User: How does a nanobody grip a surface where greasy side chains lie among charged ones? The target is mannose-1-phosphate guanylyltransferase from Bacteroidota, possibly just one domain of it.

Target sequence: MQSRIMYIEHKTDQNDRGEAWIGMVEFSKSGQTVYFNGHAYKKLKSGGTVGNFYDIESEDEFWISGVKKNRQDRHWAGSGKIKIEKAIIEEYLNIVDFSELDEQHYELGEPDRTDKRKFLEIENEKIE

Starting nanobody: EVQLVESGGGLVQAGGSLRLSCVASGIGANVDAMAWYRQPPGNERDWVATILGTLISYADSVKGRFTVSRDNAKNTLYLQMNSLEPEDTATYYCWDYKQKIWGQGTLVTVSS

Backbone model:
């Protein structure tokens, strides 16, 4: 299972102010599913209306991308604080300079753990 | 080589206050990217607060009671602890994210 620090932003009905995270995500073997914060997100093959992934439970669209060195991670220049997973701060500081982080734009948080077994059953039904 | 030394711990009654210090010394020492952790007796270290440049964030259990600050001229990180409760009893450590080092710790005991 591959893991990577990524940017995750809720897009559906959020007026570009959706909840956003920088955190360690896990990928399915195919790379089509991303697990983070208690959720599973599946890649939109042809693109969505506002995002590039969708939450398989809610069907809301999300924007999920690599973390940018220039800290302009907000999709479409949106706004709102970005939550940084506290367990990955050391690794994130290899990407950005700590002096450019401030409480106006960022906060620290602890994402929910993701029970991948729950979602493997859902994915299997969908595949079949 | 950077070293971190915590101080200011002690015995205090519930409802009291203490201010902890963490002094960074050595060539290149600074307190720009730091955290406070605590280890209650017989338990693992728990995150208390983090300061990254001007970003400061607290664990929910200490929000509103604890305040992190720094004095860059003294290379010192502070933890002001107010409204202390027996559950705050722990050895308190500072952590340097850049140097990846811990201090030796300072014991805080809060009695009923």
């Amino acid at each position: 299972m591959q893991s990577r620090i990524m940017y995750i932003e809720h897009k559906t009905d959020q007026n570009d102010r959706g909840e956003a995270w920088i955190g360690m995500v896990e990928f399915s073997k195919s790379g089509q599913t991303v697990y983070f914060n208690g959720h599973a997100y599946k890649k939109l093959k042809s693109g969505g209306t506002v995002g590039n992934f969708y939450d398989i439970e809610s069907e809301d669209e999300f924007w999920i991308s690599g973390v940018k060195k220039n800290r302009q991670d907000r999709h479409w220049a949106g706004s709102g604080k970005i939550k940084i997973e506290k367990a990955i701060i050391e690794e994130y500081l290899n990407i950005v300079d700590f002096s450019e982080l401030d409480e106006q734009h960022y906060e620290l948080g602890e994402p929910d753990r993701t029970d991948k077994r729950k979602f493997l059953e859902i994915e299997n039904e969908k595949i079949e | 080589e950077v070293q971190l030394v915590e101080s200011g711990g002690g015995l205090v009654q519930a409802g009291g206050s203490l201010r902890l210090s963490c002094v960074a010394s050595g060539i290149g020492a600074n307190v720009d990217a730091m955290a406070w952790y605590r280890q209650p007796p017989g338990n693992e270290r728990d995150w208390v607060a983090t300061i990254l440049g001007t970003l400061i964030s607290y664990a929910d259990s200490v929000k509103g009671r604890f305040t992190v600050s720094r004095d860059n001229a003294k290379n010192t990180l502070y933890l002001q602890m107010n409204s202390l409760e027996p559950e705050d009893t722990a050895t308190y450590y500072c952590w340097d994210y850049k140097q990846k080092i811990w201090g030796q710790g300072t014991l805080v005991t809060v009695s009923s």

Reply: It must cover exposed leucine, isoleucine and phenylalanine without stranding nearby charges or backbone groups away from water. Here the site spans target residues 84 to 108, across helix, loop and strand. All structures and binding outcomes are computed, not measured. Numbering is sequential along each chain, with no antibody scheme.

User: Binder D32 in CDR1 rests on target F98. In CDR2, L52 touches target I89 and T54 hydrogen-bonds to the target L101 backbone. Is D32N with L52V and T54S predicted to be enhancing, neutral or detrimental?

Reply: Neutral, so the start remains the working design. N32 keeps target F98, V52 shifts to target L93 and F98, and S54 only grazes the loop. New packing may offset lost hydrogen bonds.

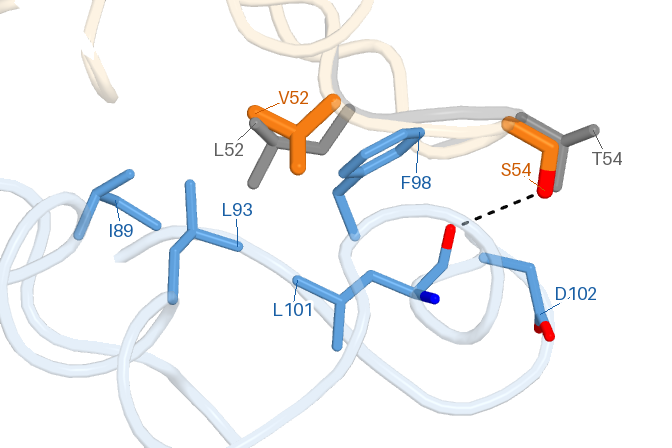
L52V and T54S near target I89, L93, F98 and L101, with old side chains gray, new ones orange and target residues blue. Each close-up shows one of several predicted models, with close polar atoms joined by dashes; the description keeps to bonds found in a majority of the models.

User: Do D32N, L52I and Q99K raise, lower or preserve predicted binding? The first two start from the same contacts, and Q99 in CDR3 has no steady partner.

Reply: They raise it, giving a new working design. I52 packs against target E100 and L101, N32 barely reaches the target, and K99 stays free. Binder T54 and K98 gain hydrogen bonds to the target backbone, which may help, though no single mutation can be credited.

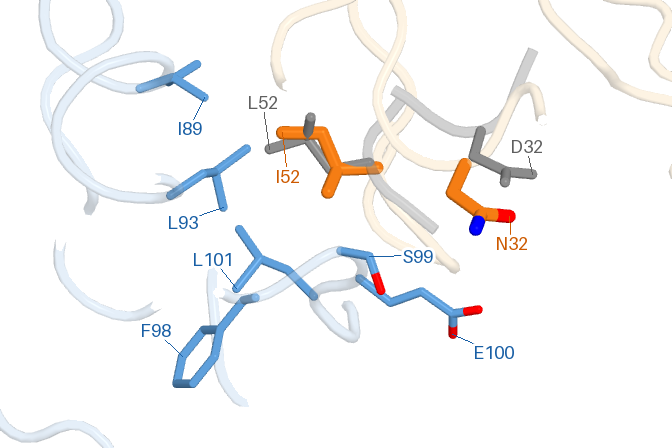
L52I and D32N near target I89, F98, E100 and L101.

User: Binder N30 has no steady contact, S57 touches target L108, and K100 pairs with target E90. With N30S, S57D and K100R, should we expect improvement?

Reply: Yes, improvement is expected, and all three carry forward. S30 stays free, R100 keeps the E90 pairing, and D57 adds a salt bridge to target K86, plausibly the source of the gain.

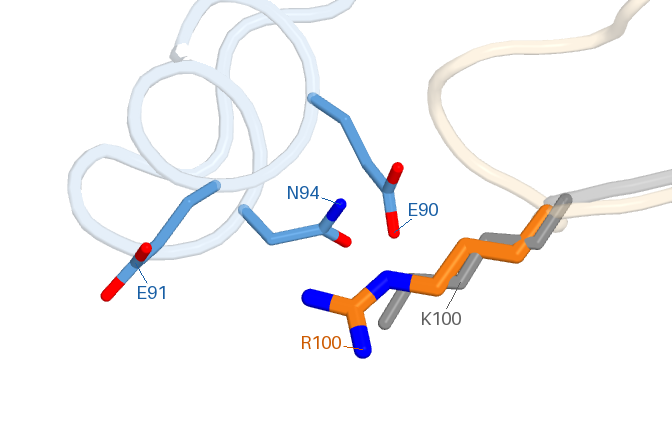
K100R near target E90, E91 and N94.

User: Would D57V, W95R and K98F be worth keeping? Binder D57 has that bridge and W95 lies against target E90. K98 packs on target L93 and F98, bonds to their backbones and pairs with target D97.

Reply: No, predicted binding collapses, with no reliable placement of the binder. Removing two salt bridges and an aromatic contact together may be too much.

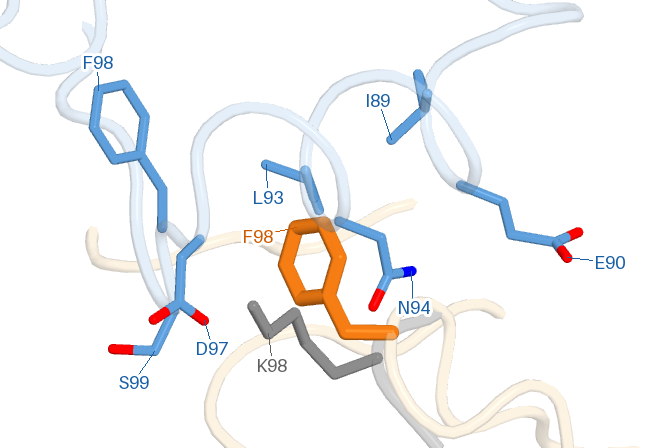
K98F overlaid on the earlier pose, near target L93, D97 and F98.

User: Binder L55 nestles among target L101, E103, Y106 and L108. How would you classify L55N with D57Y and W95A, which also replace partners of target K86 and E90?

Reply: Strongly detrimental in the prediction, which finds no convincing complex. Asparagine probably suits that greasy hollow poorly, but any of the three could be responsible.

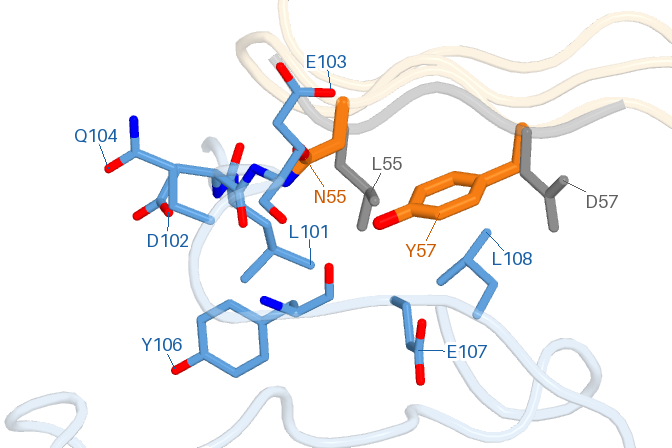
L55N and D57Y overlaid on the earlier pose, near target L101, Y106 and L108.

User: Binder T54 bonds to the backbones of target L101 and E103, L55 fills its hollow, and K98 holds the helix end. What do T54V, L55I and K98R do to binding?

Reply: They lower it sharply in the model, leaving the pose uncertain. The changes look conservative, but valine lacks threonine's hydroxyl, isoleucine branches nearer the backbone and arginine has a broader tip. Any could spoil a close fit.

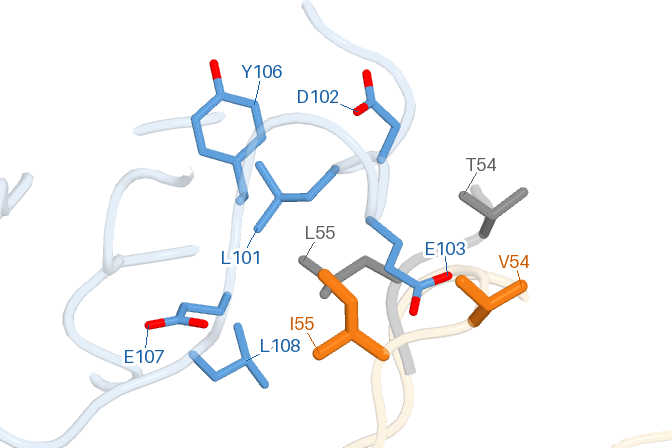
L55I and T54V near target L101, E103, Y106 and L108.

User: Should we expect improvement from N32L, D57M and K98Y? Binder N32 grazes target S99, while D57 and K98 bridge to target K86 and D97.

Reply: No, expect a steep decline. L32 and Y98 both pack on target F98, and M57 on target L108, but both salt bridges go, as does binder T54's backbone bond to target L101. Added hydrophobic contact apparently cannot compensate.

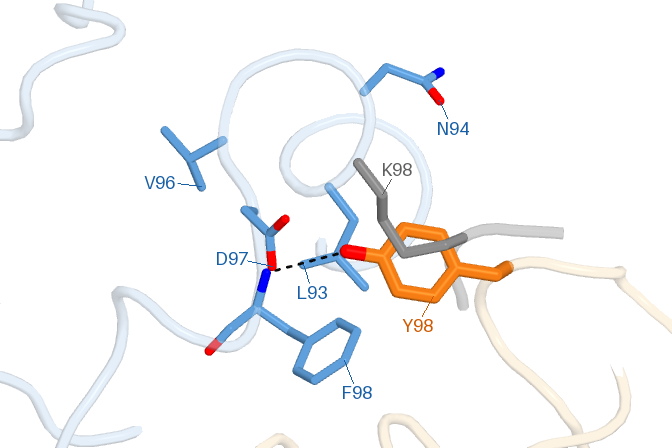
K98Y near target L93, D97 and F98.

User: Binder I52 touches target L93, E100 and L101. Would I52L alone be worth adopting?

Reply: Not especially; predicted binding barely changes, so isoleucine stays. L52 packs on target I89 and L101 and makes a backbone bond with the latter. This patch seems to accept either isomer.

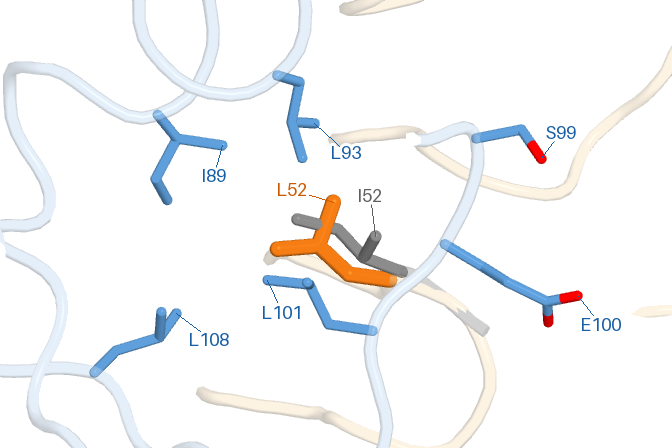
I52L near target I89, L93, E100 and L101.

User: How do I52V, T54S and D57S classify? They shrink the binder residues on target L93, the L101 loop and K86.

Reply: Strongly detrimental, as modelled. V52 and S54 preserve their predecessors' contacts, but S57 loses the salt bridge, and binder K98 stops packing on target F98. Since V52 and S54 appeared in a neutral design, suspicion falls on the missing aspartate.

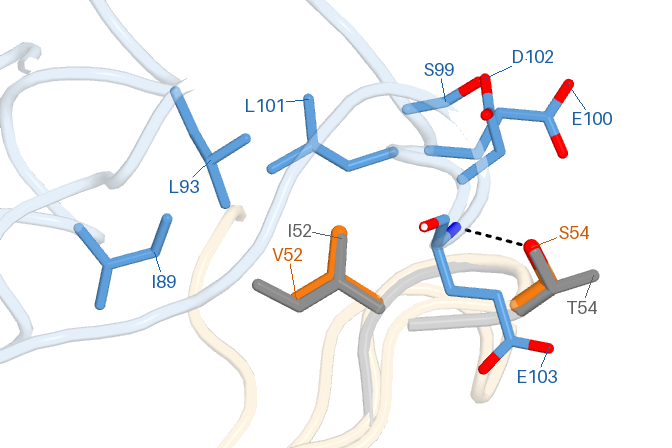
I52V and T54S near target L93, E100, L101 and E103.

User: Binder I52 and L55 both touch target L101, and D57 pairs with target K86. Do I52N, L55F and D57S raise, lower or preserve binding?

Reply: They are predicted to lower it greatly, with no dependable pose. A polar group on hydrophobic surface, a ring in leucine's space and a lost charge are all possible causes.

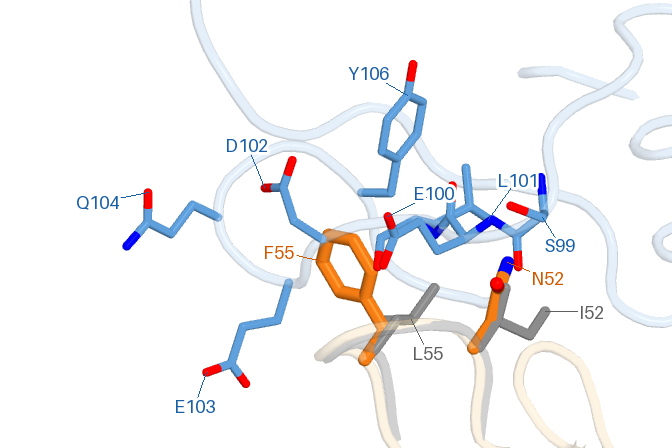
I52N and L55F overlaid on the earlier pose, near target E100, L101 and Y106.

User: Binder G53 just brushes target E100 and L101. Should G53R improve things?

Reply: No, expect a large decline, and the binder finds no settled position. Despite the nearby acid, this turn may lack room for a side chain or need glycine's flexibility.

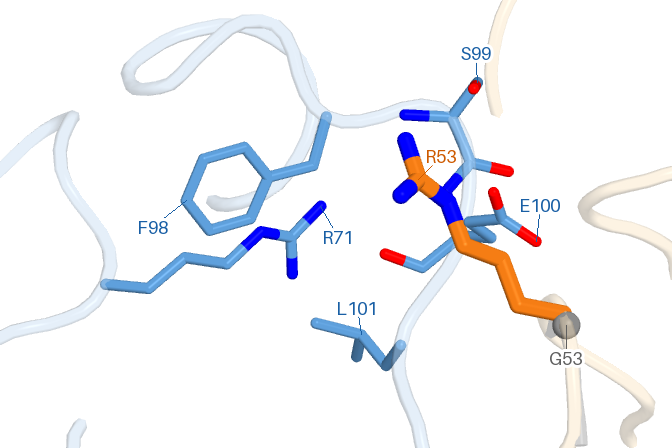
G53R overlaid on the earlier pose, near target R71, E100 and L101.

User: Are D57Q, K98R and K99N worth keeping? Binder D57 and K98 hold their salt bridges, while K99 has no steady contact.

Reply: No, predicted binding declines. Q57 bonds to the target L108 backbone but loses K86. R98 retains only packing on target F98, and N99 stays free. The lost charge pairs are a likely cost.

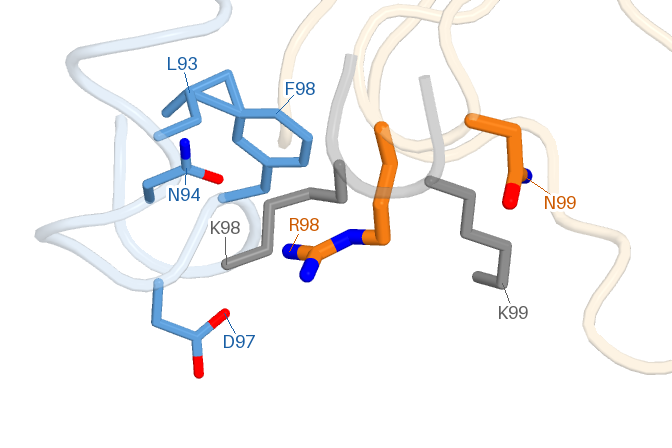
K98R and K99N near target L93, D97 and F98.

User: Binder N32 and G53 only skim the target loop, and R100 pairs with target E90. How would you classify N32Y, G53T and R100K?

Reply: Strongly detrimental by prediction. Y32 finds no steady partner and K100 hardly reaches E90. T53 gains contacts with target E100 and L101, but binder I52 and T54 lose their hold there, suggesting that a side chain at 53 displaces its neighbors.

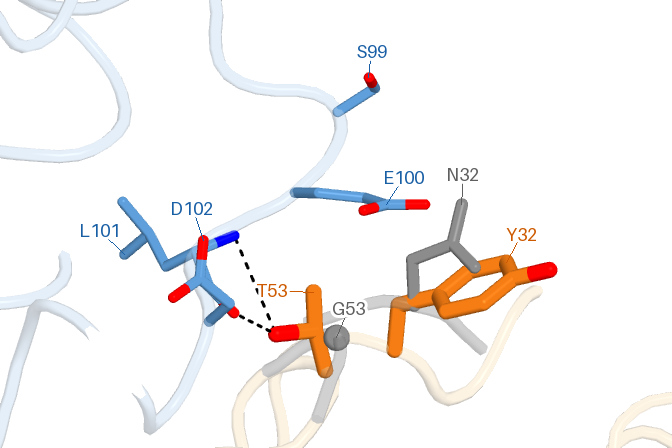
G53T and N32Y near target S99, E100 and L101.

User: Binder T50 in CDR2 sits against target L108. Which way does T50R move binding?

Reply: Far down in the prediction, with no credible complex. A long, charged side chain probably fits badly against that leucine, close to the positive target K86.

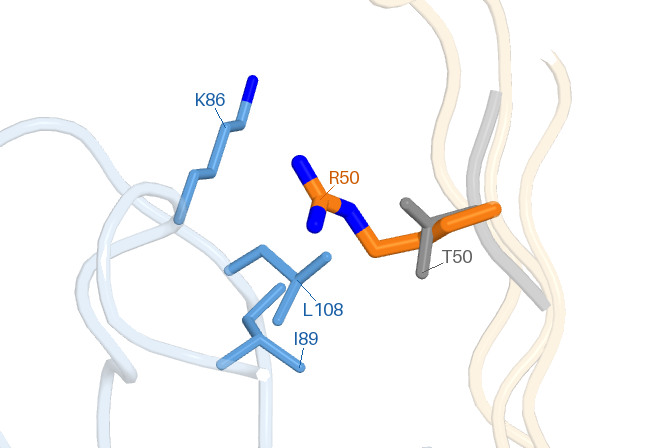
T50R overlaid on the earlier pose, near target K86, I89 and L108.

User: Binder D57 pairs with target K86 and packs on target L108. Should we expect improvement from D57M alone?

Reply: No, expect a large decline. M57 still packs on L108 but cannot form the salt bridge. This isolates the position and suggests that the carboxylate matters, consistent with every design that replaces it faring worse.

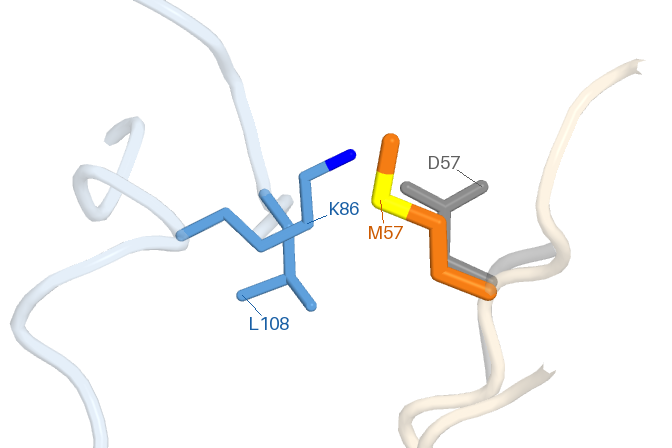
D57M near target K86 and L108.

User: Binder N32 makes only glancing contact with target S99. Would N32D be worth adopting?

Reply: Yes, predicted binding improves, and this becomes the working design. D32 returns to target F98. Binder I52 trades target L93 and E100 for I89 and F98, and framework W47 gains target L108. The binder seems to settle differently, though the contacts do not explain why an acid helps.

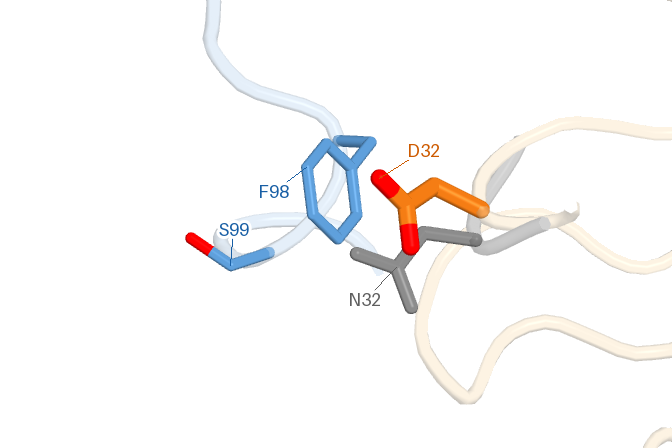
N32D near target F98 and S99.

User: Binder L55 now touches target L101, D102, E103 and Y106. Is L55Y enhancing, neutral or detrimental?

Reply: Severely detrimental in the model, with no trustworthy pose. The ring is probably too bulky for the hollow.

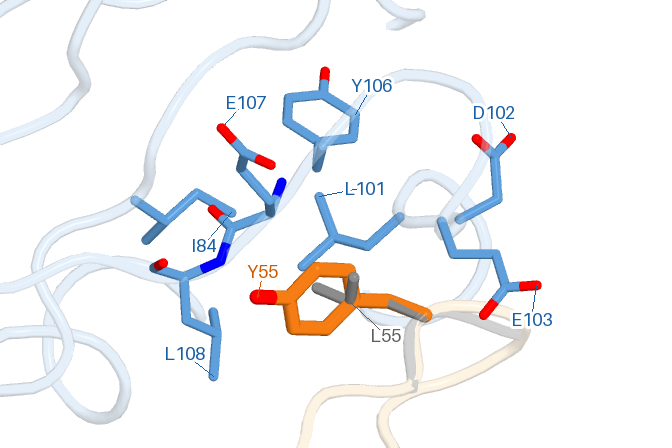
L55Y overlaid on the earlier pose, near target I84, L101 and Y106.

User: Those same neighbors of binder L55 include two acids. Does L55R raise, lower or preserve binding?

Reply: It lowers predicted binding drastically, again without a stable placement. The hollow seems to need leucine's shape and greasiness more than a charge partner, which fits all the replacements here.

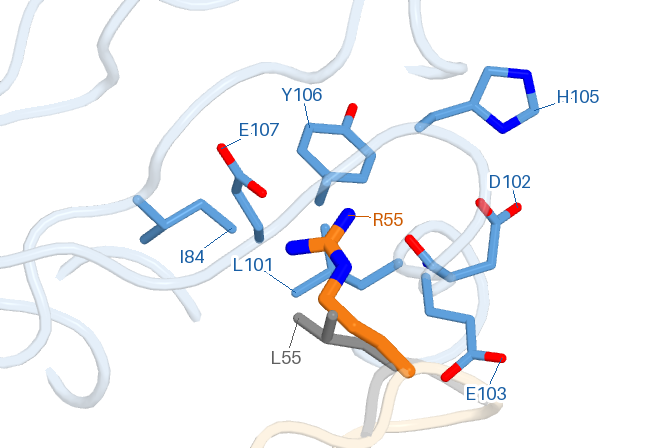
L55R overlaid on the earlier pose, near target L101, D102, E103 and Y106.

User: Which design is best overall?

Reply: The working design after N32D. It differs from the start by N30S, L52I, S57D, Q99K and K100R, and is predicted to bind far better, with a confidently modelled interface.

Final sequence: EVQLVESGGGLVQAGGSLRLSCVASGIGASVDAMAWYRQPPGNERDWVATIIGTLIDYADSVKGRFTVSRDNAKNTLYLQMNSLEPEDTATYYCWDYKKRIWGQGTLVTVSS

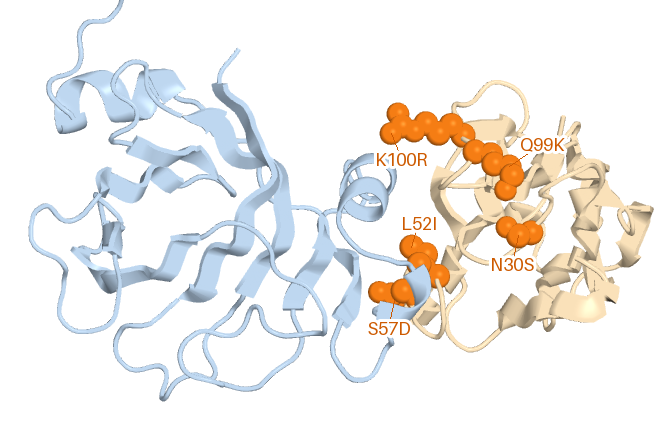
The final complex, target pale blue and binder pale orange, with side chains that differ from the start as orange spheres.

User: What does this target want from a binder?

Reply: The predictions favor a closely fitted CDR2: leucine at 55 against target L101 and Y106, isoleucine or leucine at 52 over target I89 and L101, glycine at 53, and threonine at 50 against target L108. Binder T54 pairs with the target L101 backbone. Aspartate is favored at 57, although in the final model it bonds to the target L108 backbone and the K86 bridge is not seen.

Around this core, binder D32 meets target F98, W47 covers target K86 and L108, and W95, Y97 and R100 gather on target E90. Lysine at 98 looks prudent, but it is never changed alone and has no steady contact in the final model.

The predictions argue against arginine at 50, 53 or 55, aromatic bulk at 55, and trading the acid at 57 for hydrophobic contact.